The site on DsrF, an intracellular sulfur oxidation protein from Shewanella, poses a problem of polar chemistry. Acidic and basic side chains lie among a few hydrophobic ones, across a patch of loops, strands and helices. An antibody Fv that covers this patch displaces water from polar groups on both sides and has to repay that cost with well-placed partners.

Every structure and binding effect described here is predicted by computation, and none is measured. Residues are numbered sequentially along each chain, without an antibody numbering scheme.

Target sequence: MKKICVIFRKSPIGNTSSREGLDFAMLSASFEQEVSIIFTDEAVLHLLPEQQPELVGSKDYLSTFKALSLYDIDTVLVCQNSAVQFGITSKDFNFEAELASEKHIQTLIQQSNEVVVY

Starting heavy and light chains: VH: EVQLLESGGGLVQPGGSLRLSCAASGFTFSDYSMSWVRQAPGKGLEWVSSIYYKTGKPYYADSVKGRFTISRDNSKNTLYLQMNSLRAEDTAVYYCARIDIDDYSPGSGLDVWGQGTTVTVSS VL: QAVLTQPASLSASPGASASLTCTLRSGIDVDFVPIYWYQQKPGSPPQYLLRYYTDDDKQQGSGVPSRFSGSKDASANAGILLISGLQSEDEADYYCMISGNLRNVFGGGTKLTVL

A model of the two together, with the target as the first chain:
């Protein structure tokens, strides 16, 4: 079982890389890899409830993030510094995620067999 | 003024079922995740289950997975724990607790506790 | 292997200080998680005492005296509850807790006796 870390750095608005990262994470988990997800930088905006579906693609894409628990992806971290920068509190999270320090995130990355950035 | 009141405990035979309720008052119930914690006689605290307020996703301790179901009814400000296939080791005081999440820091604490309701599983 | 280990009992004199430890198992770094502390007196539910993440990120529970404080010992991978100026009413069971993704894990508890 590989430890795979999927990092989202880009805004949900105006790009498709988050969909590719989500598909990779769910596929990897379906093959029984240990998947961890990190939202950092502008990607912390994924946690907000009121996304513009037409700018992000479709509403189904955002709902798919809510289904991560169905794929046994239990480690979903949000960079604490990025959350502060964007004024996103843990109470704003539209799906299950945990704030993490940069030191914690760096340690998770170092312990991973593969790290993929989207 | 924030209050949690458990009910539904009692004496039940092994293999039986009980449904616990927790009535919440003094806060906006729908804004908070909730937890059940139990304590067997003379023993320590054991987390049982939690439910996430935004999605309703349940979480269970391995010891109760498949037998217990956590749920909530926001219109009644009530948290539930359906307990099936009860065993002697499920005998405990069951506490309802409110999960408090810090705005910008990790973790989820149990800041308000009910008085507990006693479940006894005995032949 | 227990996730959190607490000594079963501790005794201290009135007016002294008690230092209660909560050691995390290997693989969980105390620096990455806040440590929550609860007090329980006989016949009563637990009560929230405090949360310690860092010196700049900590929280005292409502009505909890300032003589209760939290800290961490990174070299021992442990959270610490310090109770200074011990009073007879501090005699209780003390539990530490950590959480992640709404899963909570309690230590086994320490019975503090004030002699």
């Amino acid at each position: 079982m590989k430890k795979i870390c999927v990092i989202f750095r880009k805004s949900p608005i105006g790009n498709t890389s988050s969909r590719e990262g989500l598909d990779f994470a769910m596929l990897s988990a379906s093959f029984e890899q240990e998947v961890s997800i990190i939202f950092t930088d502008e990607a912390v905006l994924h946690l907000l409830p009121e996304q513009q579906p037409e700018l992000v693609g479709s509403k189904d894409y955002l709902s798919t993030f809510k289904a991560l628990s169905l794929y046994d992806i239990d480690t979903v971290l949000v960079c604490q510094n990025s959350a502060v920068q964007f004024g996103i509190t843990s109470k704003d999270f539209n799906f299950e995620a945990e704030l993490a320090s940069e030191k914690h995130i760096q340690t998770l990355i170092q312990q991973s067999n593969e790290v993929v950035v989207y | 003024e924030v209050q949690l009141l458990e009910s539904g405990g009692g004496l039940v035979q092994p293999g039986g079922s009980l449904r616990l309720s927790c009535a919440a008052s003094g806060f906006t119930f729908s804004d908070y995740s909730m937890s059940w914690v139990r304590q067997a006689p003379g023993k320590g605290l054991e987390w049982v289950s939690s439910i996430y307020y935004k999605t309703g996703k349940p979480y269970y301790a391995d010891s109760v997975k498949g037998r217990f179901t956590i749920s909530r009814d926001n219109s009644k400000n009530t948290l539930y724990l359906q307990m099936n296939s009860l065993r002697a080791e499920d005998t405990a005081v069951y506490y309802c607790a409110r999960i408090d999440i810090d705005d910008y820091s990790p973790g989820s604490g149990l800041d308000v506790w009910g008085q507990g309701t006693t479940v006894t599983v005995s032949s | 292997q227990a996730v959190l280990t607490q000594p079963a009992s501790l005794s201290a004199s009135p007016g002294a200080s008690a230092s209660l430890t909560c050691t995390l198992r290997s693989g969980i770094d105390v620096d990455f998680v806040p440590i929550y502390w609860y007090q329980q007196k006989p016949g009563s539910p637990p009560q929230y005492l405090l949360r310690y993440y860092t010196d700049d990120d900590k929280q005292q529970g409502s009505g909890v005296p300032s003589r209760f404080s939290g800290s961490k010992d990174a070299s021992a991978n442990a959270g610490i509850l310090l109770i200074s100026g011990l009073q007879s009413e501090d005699e209780a069971d003390y539990y530490c807790m950590i959480s992640g993704n709404l899963r909570n894990v309690f230590g086994g508890g320490t019975k503090l006796t004030v002699l």

## Candidate 1: light N101D

Versus the starting design, the light N101D variant is predicted to be much the weaker binder. Light N101, in CDR-L3, hydrogen-bonds to the backbone of target D74. The variant cannot be placed reliably, so its contacts are unknown. Aspartate keeps the shape of asparagine but trades a hydrogen-bond donor for a negative charge, which plausibly sits badly near target D74 and E98. The asparagine stays.

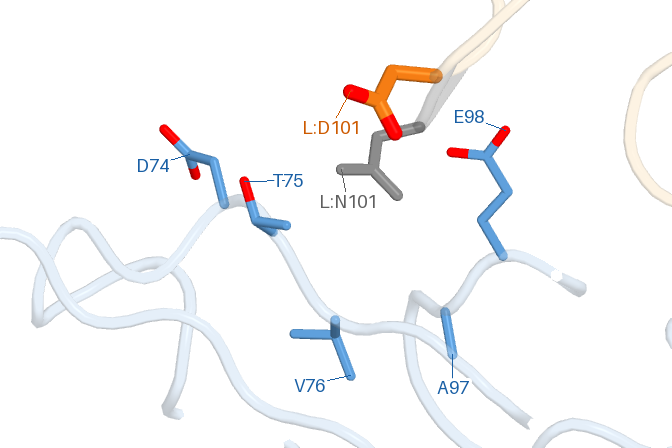
Light N101D is shown with the old side chain in gray, the new one in orange, and target D74, T75, V76, A97 and E98 in blue. Each close-up shows one of several predicted models, with close polar atoms joined by dashes; the description keeps to bonds found in a majority of the models.

## Candidate 2: heavy S105L

Once heavy S105L is made, the binder is expected to grip the target more loosely than the starting design does. Heavy S105, in CDR-H3, only grazes target Q80 and L99. A leucine might seem a natural partner for target L99, but no dependable binding geometry emerges. There may be too little room for a larger, nonpolar side chain, and the mutation is dropped.

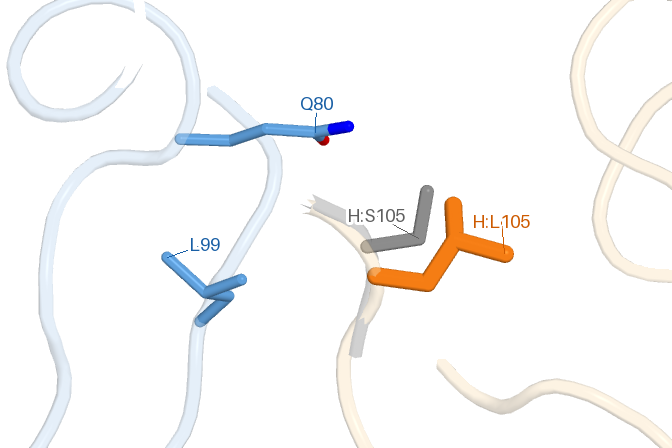
Heavy S105L is shown beside target Q80 and L99.

## Candidate 3: heavy P106V

The variant assessed here is heavy P106V, and its predicted binding is far weaker than that of the starting design. This CDR-H3 proline rests against target E98 and L99, whereas the valine variant has no clear placement. Valine is similar in size but lacks the ring that restrains the backbone, so proline probably helps shape the loop. The starting design remains the best so far.

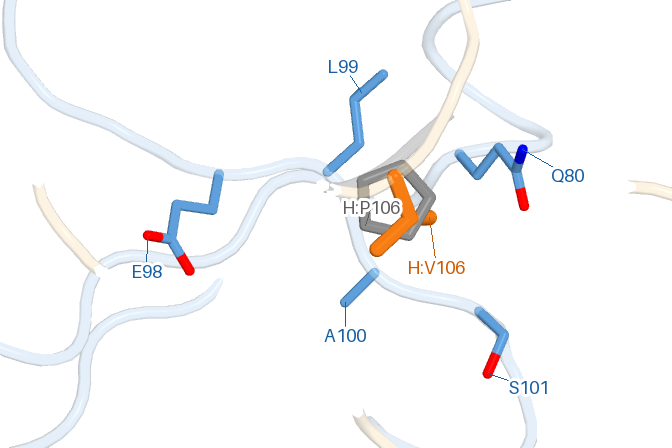
Heavy P106V is shown with target Q80 and E98 through S101.

## Candidate 4: light F32D + N104Q

As a result of light F32D + N104Q, computed affinity increases greatly. In CDR-L1, light F32 lies against K103, H104 and T107 of a target helix. Aspartate keeps the histidine contact while forming a salt bridge to the lysine and a hydrogen bond to the threonine, an apparently better match for this polar, basic patch. Light position 104, in CDR-L3, has no lasting target contact with either residue, though its contribution cannot be separated out.

Elsewhere, the light G27 backbone gains a hydrogen bond to target Q111. Heavy K54 shifts its bond from the backbone of target D92 to that of K91, which heavy Y53 releases, and heavy K57 trades target S69 for the Y71 backbone. Both mutations are carried forward.

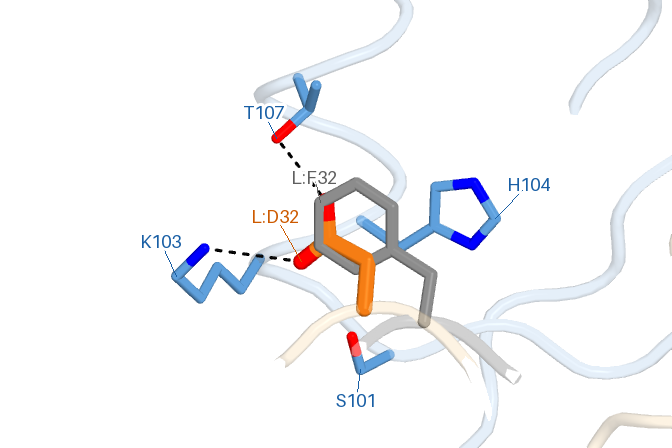
Light F32D is shown with target S101, K103, H104 and T107.

## Candidate 5: heavy P58A + D103T

In the modelled complex, heavy P58A + D103T enhances affinity over the best design so far. Heavy D103, in CDR-H3, touches target T89 and K91, forms a salt bridge with that lysine, and bonds to target S90 through its own backbone. Threonine keeps all of this except the salt bridge. Heavy position 58, in CDR-H2, makes no persistent contact before or after, and light D31 loses its packing against target K103.

These contacts do not explain the gain. Both mutations join the best design so far.

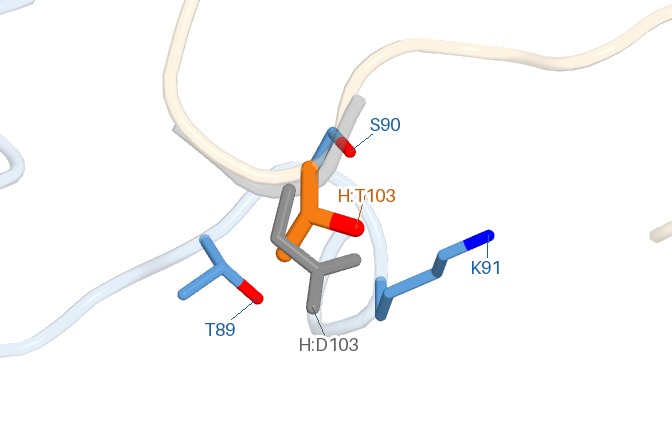
Heavy D103T is shown with target T89, S90 and K91.

## Candidate 6: heavy Y52W + light N101R

Versus the best design so far, heavy Y52W + light N101R is predicted to be by far the weaker binder. Heavy Y52, in CDR-H2, lies against target F95 and E96 and hydrogen-bonds to the F95 backbone. Tryptophan extends the packing to target N94 but loses that bond.

Light N101 now hydrogen-bonds to target E96 and the V76 backbone. Arginine replaces these bonds with a salt bridge to target E96 and a bond to the I73 backbone, while heavy K54, T55 and T103 each lose some packing. The larger side chains may disturb a close polar fit despite the new salt bridge. Either could be responsible, and neither is kept.

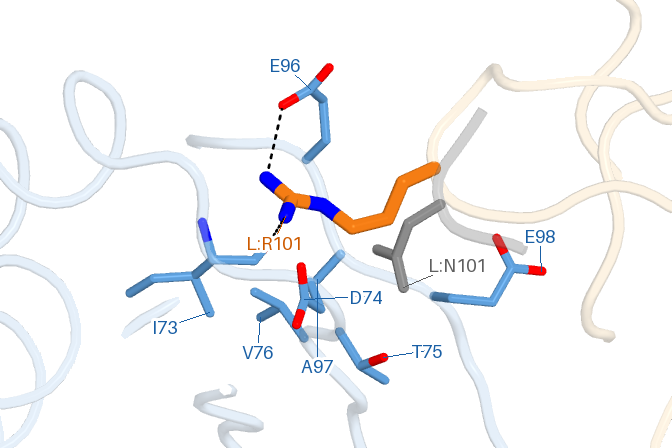
Light N101R is shown with target I73 through V76 and E96 through E98.

## Candidate 7: heavy Y52L + Y53Q

With heavy Y52L + Y53Q in CDR-H2, the binder is expected to hold the target far more loosely than the best design so far does. The new contacts are uncertain, but leucine has neither the ring that heavy Y52 lays against target F95 and E96 nor a hydroxyl to bond with the target backbone. Heavy Y53 only brushes target K91, making Y52L the likelier cause, although the pair cannot prove it. Both tyrosines stay.

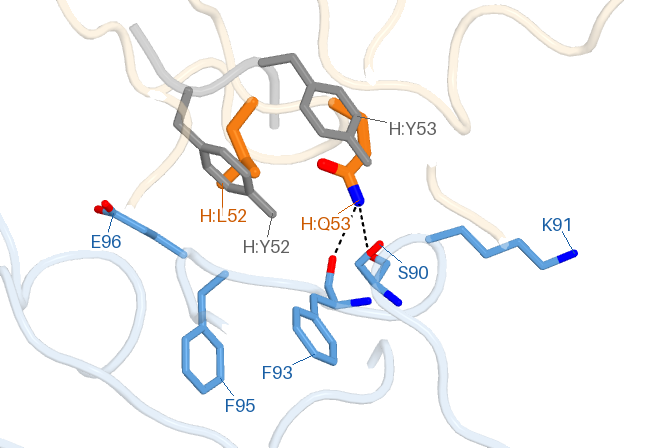
Heavy Y52L + Y53Q is shown with target S90, K91, F93, F95 and E96.

## Candidate 8: light G27L + Y53Q

For light G27L + Y53Q, computed binding is much weaker than that of the best design so far. Light G27, in CDR-L1, hydrogen-bonds through its backbone to target Q111, while light Y53, in CDR-L2, skims target S101. The variant yields no trustworthy complex. Leucine may crowd the loop or disfavor a backbone shape open to glycine, but the lost tyrosine could matter too. Both mutations are set aside.

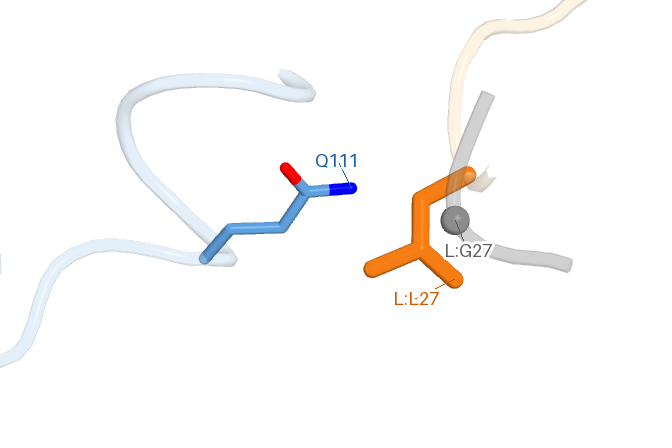
Light G27L is shown beside target Q111.

## Candidate 9: heavy K57T

As a result of heavy K57T, predicted affinity increases over the best design so far. This CDR-H2 lysine touches target S69 and hydrogen-bonds to the backbones of target S69 and Y71. Threonine makes only glancing contact with target K66 and S69. Meanwhile, light Y53 gains a hydrogen bond to target S101, and heavy T55 loses contact with target F95.

The local contacts do not account for the result, though pinning down a flexible, charged lysine may cost more than its bonds repay. Heavy K57T is carried forward.

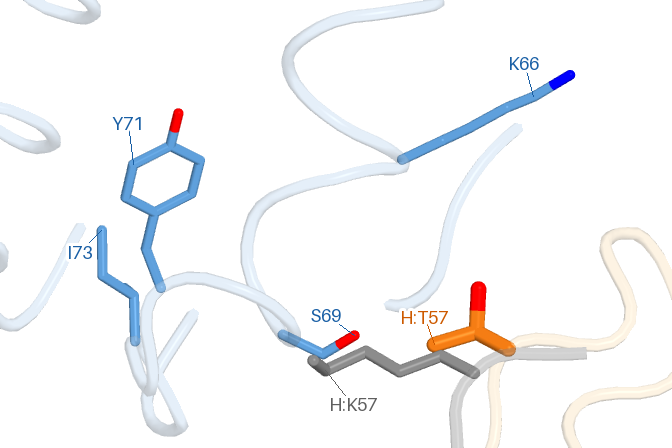
Heavy K57T is shown with target K66, S69, Y71 and I73.

## Candidate 10: light N101K

Light N101K is modelled as a strongly affinity-reducing change to the best design so far. The asparagine bonds to target E96 and the V76 backbone, and its own backbone bonds to target E98. The lysine variant finds no convincing fit, despite the acidic neighbors. Taken with aspartate and, less directly, arginine, this suggests that a short neutral amide suits the position better than either charge. Light N101 stays.

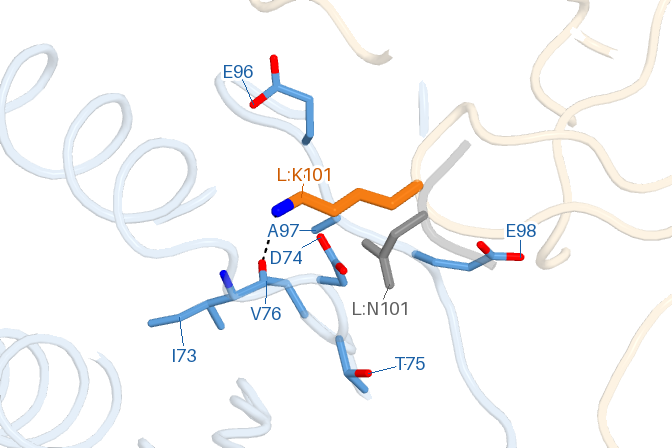
Light N101K is shown with target I73 through V76 and E96 through E98.

## Candidate 11: heavy K54Y + light D32N

Against the best design so far, heavy K54Y + light D32N is predicted to be the weaker binder. Heavy K54, in CDR-H2, leans on target F93 and bonds to the backbones of target K91 and F93. Tyrosine exchanges all this for contact with target N94. Light N32 keeps the bond to target T107 and adds one to the H104 backbone, but loses the salt bridge to target K103.

Light D31 takes up a salt bridge to that lysine and heavy Y53 bonds to the target K91 backbone, while heavy S105 and light Y53 lose bonds to target Q80 and S101, respectively. Removing either charge could explain the decline, and neither mutation is kept.

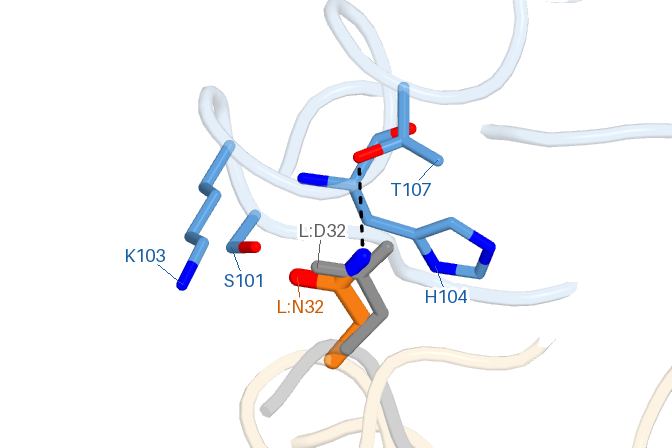
Light D32N is shown with target S101, K103, H104 and T107.

## Candidate 12: heavy G107Y

Once heavy G107Y is made, the binder is expected to grip much more loosely than the best design so far. Heavy G107, in CDR-H3, hydrogen-bonds through its backbone to target E98. The variant's own position on the target is unresolved, but a bulky ring probably prevents the close approach that glycine allows. The glycine is retained.

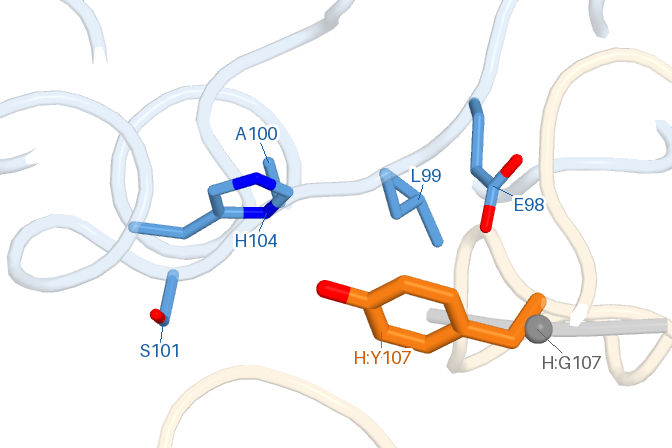
Heavy G107Y is laid onto the earlier design's pose, with target E98 through S101 and H104.

## Candidate 13: heavy K54W + T103I

Here the variant is heavy K54W + T103I, and its modelled binding is weaker than that of the best design so far. Like tyrosine, tryptophan touches target N94 and gives up the lysine's bonds to the target K91 and F93 backbones, with heavy Y53 again bonding to the former.

Isoleucine preserves the packing against target T89 and K91 and the backbone pairing with S90, but loses a further bond to that serine. Heavy D102 also loses its bond to target S90, and heavy S105 its bond to target Q80. Lost hydrogen bonds in either loop may be responsible, and both mutations are dropped.

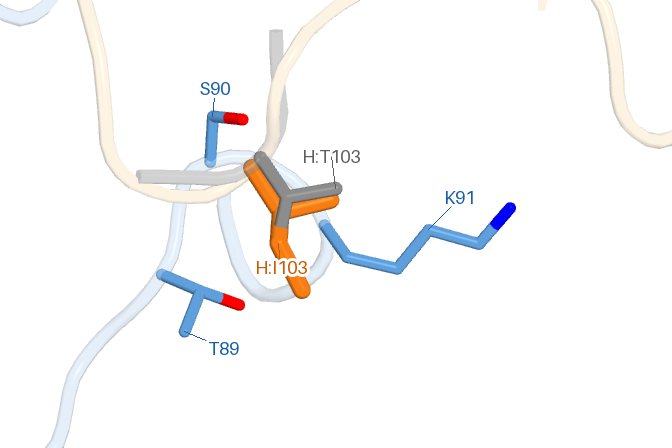
Heavy T103I is shown with target T89, S90 and K91.

## Candidate 14: heavy K54T

With heavy K54T, computed affinity decreases sharply from the best design so far. No reliable bound structure emerges, but threonine is probably too short to replace the lysine's bonds to the target K91 and F93 backbones. Here the position changes alone, supporting what the aromatic replacements suggest: this target loop favors a long side chain with a charged, hydrogen-donating tip. Heavy K54 stays.

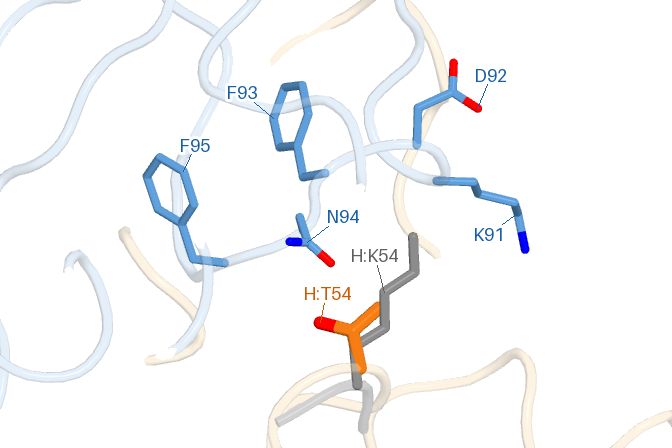
Heavy K54T is shown with target K91 through F95.

## Candidate 15: heavy G107R

Heavy G107R is predicted to be a strongly affinity-reducing change to the best design so far. Arginine could in principle pair with target E98, to which the glycine backbone bonds, but the variant has no well-defined binding arrangement. Since tyrosine fares similarly, the likely constraint is space or backbone shape. The mutation is not kept.

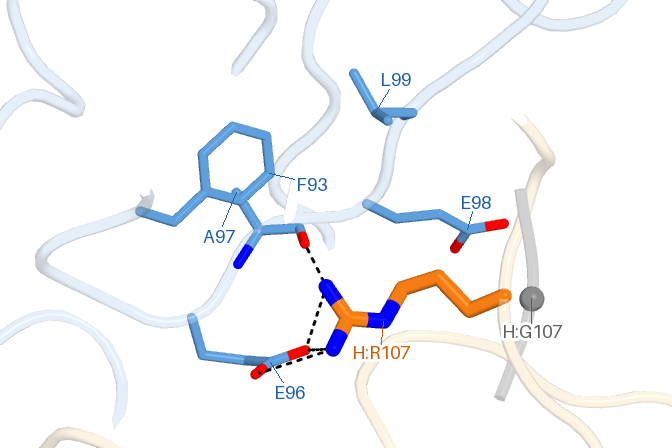
Heavy G107R is shown with target F93 and E96 through L99.

## The best design and what the target favors

Candidate 9 is the best overall. It carries heavy K57T + P58A + D103T and light F32D + N104Q, and is predicted to bind far more strongly than the starting design, with a confidently modelled interface.

Final heavy and light chains: VH: EVQLLESGGGLVQPGGSLRLSCAASGFTFSDYSMSWVRQAPGKGLEWVSSIYYKTGTAYYADSVKGRFTISRDNSKNTLYLQMNSLRAEDTAVYYCARIDIDTYSPGSGLDVWGQGTTVTVSS VL: QAVLTQPASLSASPGASASLTCTLRSGIDVDDVPIYWYQQKPGSPPQYLLRYYTDDDKQQGSGVPSRFSGSKDASANAGILLISGLQSEDEADYYCMISGNLRQVFGGGTKLTVL

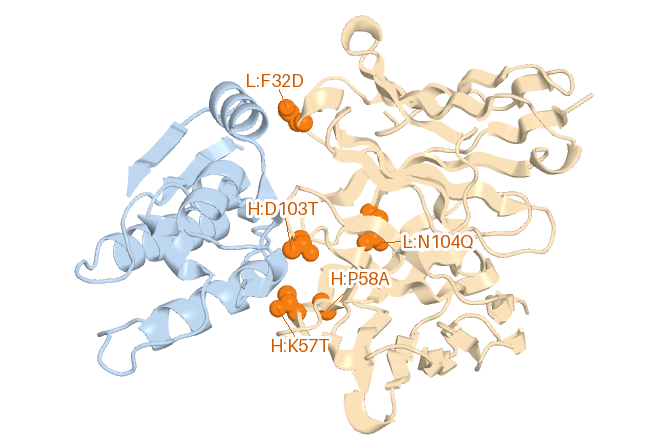
The whole final complex is shown with the target in pale blue, the binder in pale orange, and side chains that differ from the start as orange spheres.

At the target helix bearing K103, H104 and T107, the predictions favor an acidic CDR-L1, with light D29 and D32 forming salt bridges to the lysine. Along the target's exposed backbone, they favor hydrogen-bond donors of suitable reach: lysine at heavy 54 for target K91 and F93, and asparagine at light 101 for target V76. Tyrosine at heavy 52 bonds to the target F93 backbone in the final model and covers target F95 and E96, while light R103 pairs with target D74.

In CDR-H3, the predictions favor heavy T103, S105, P106 and G107, compact residues in a loop whose backbone bonds to target Q80, S90 and E98. They also prefer threonine to lysine at heavy 57. The preferences at heavy 52 and 103 and light 27 and 32 are less certain, because they rest on paired mutations.

The predictions argue against bulk at heavy 105 and 107 and perhaps light 27, against losing the proline at heavy 106 or the lysine at heavy 54, and against either charge at light 101. On this surface, an opposite charge nearby appears useful only when the side chain also fits the local geometry.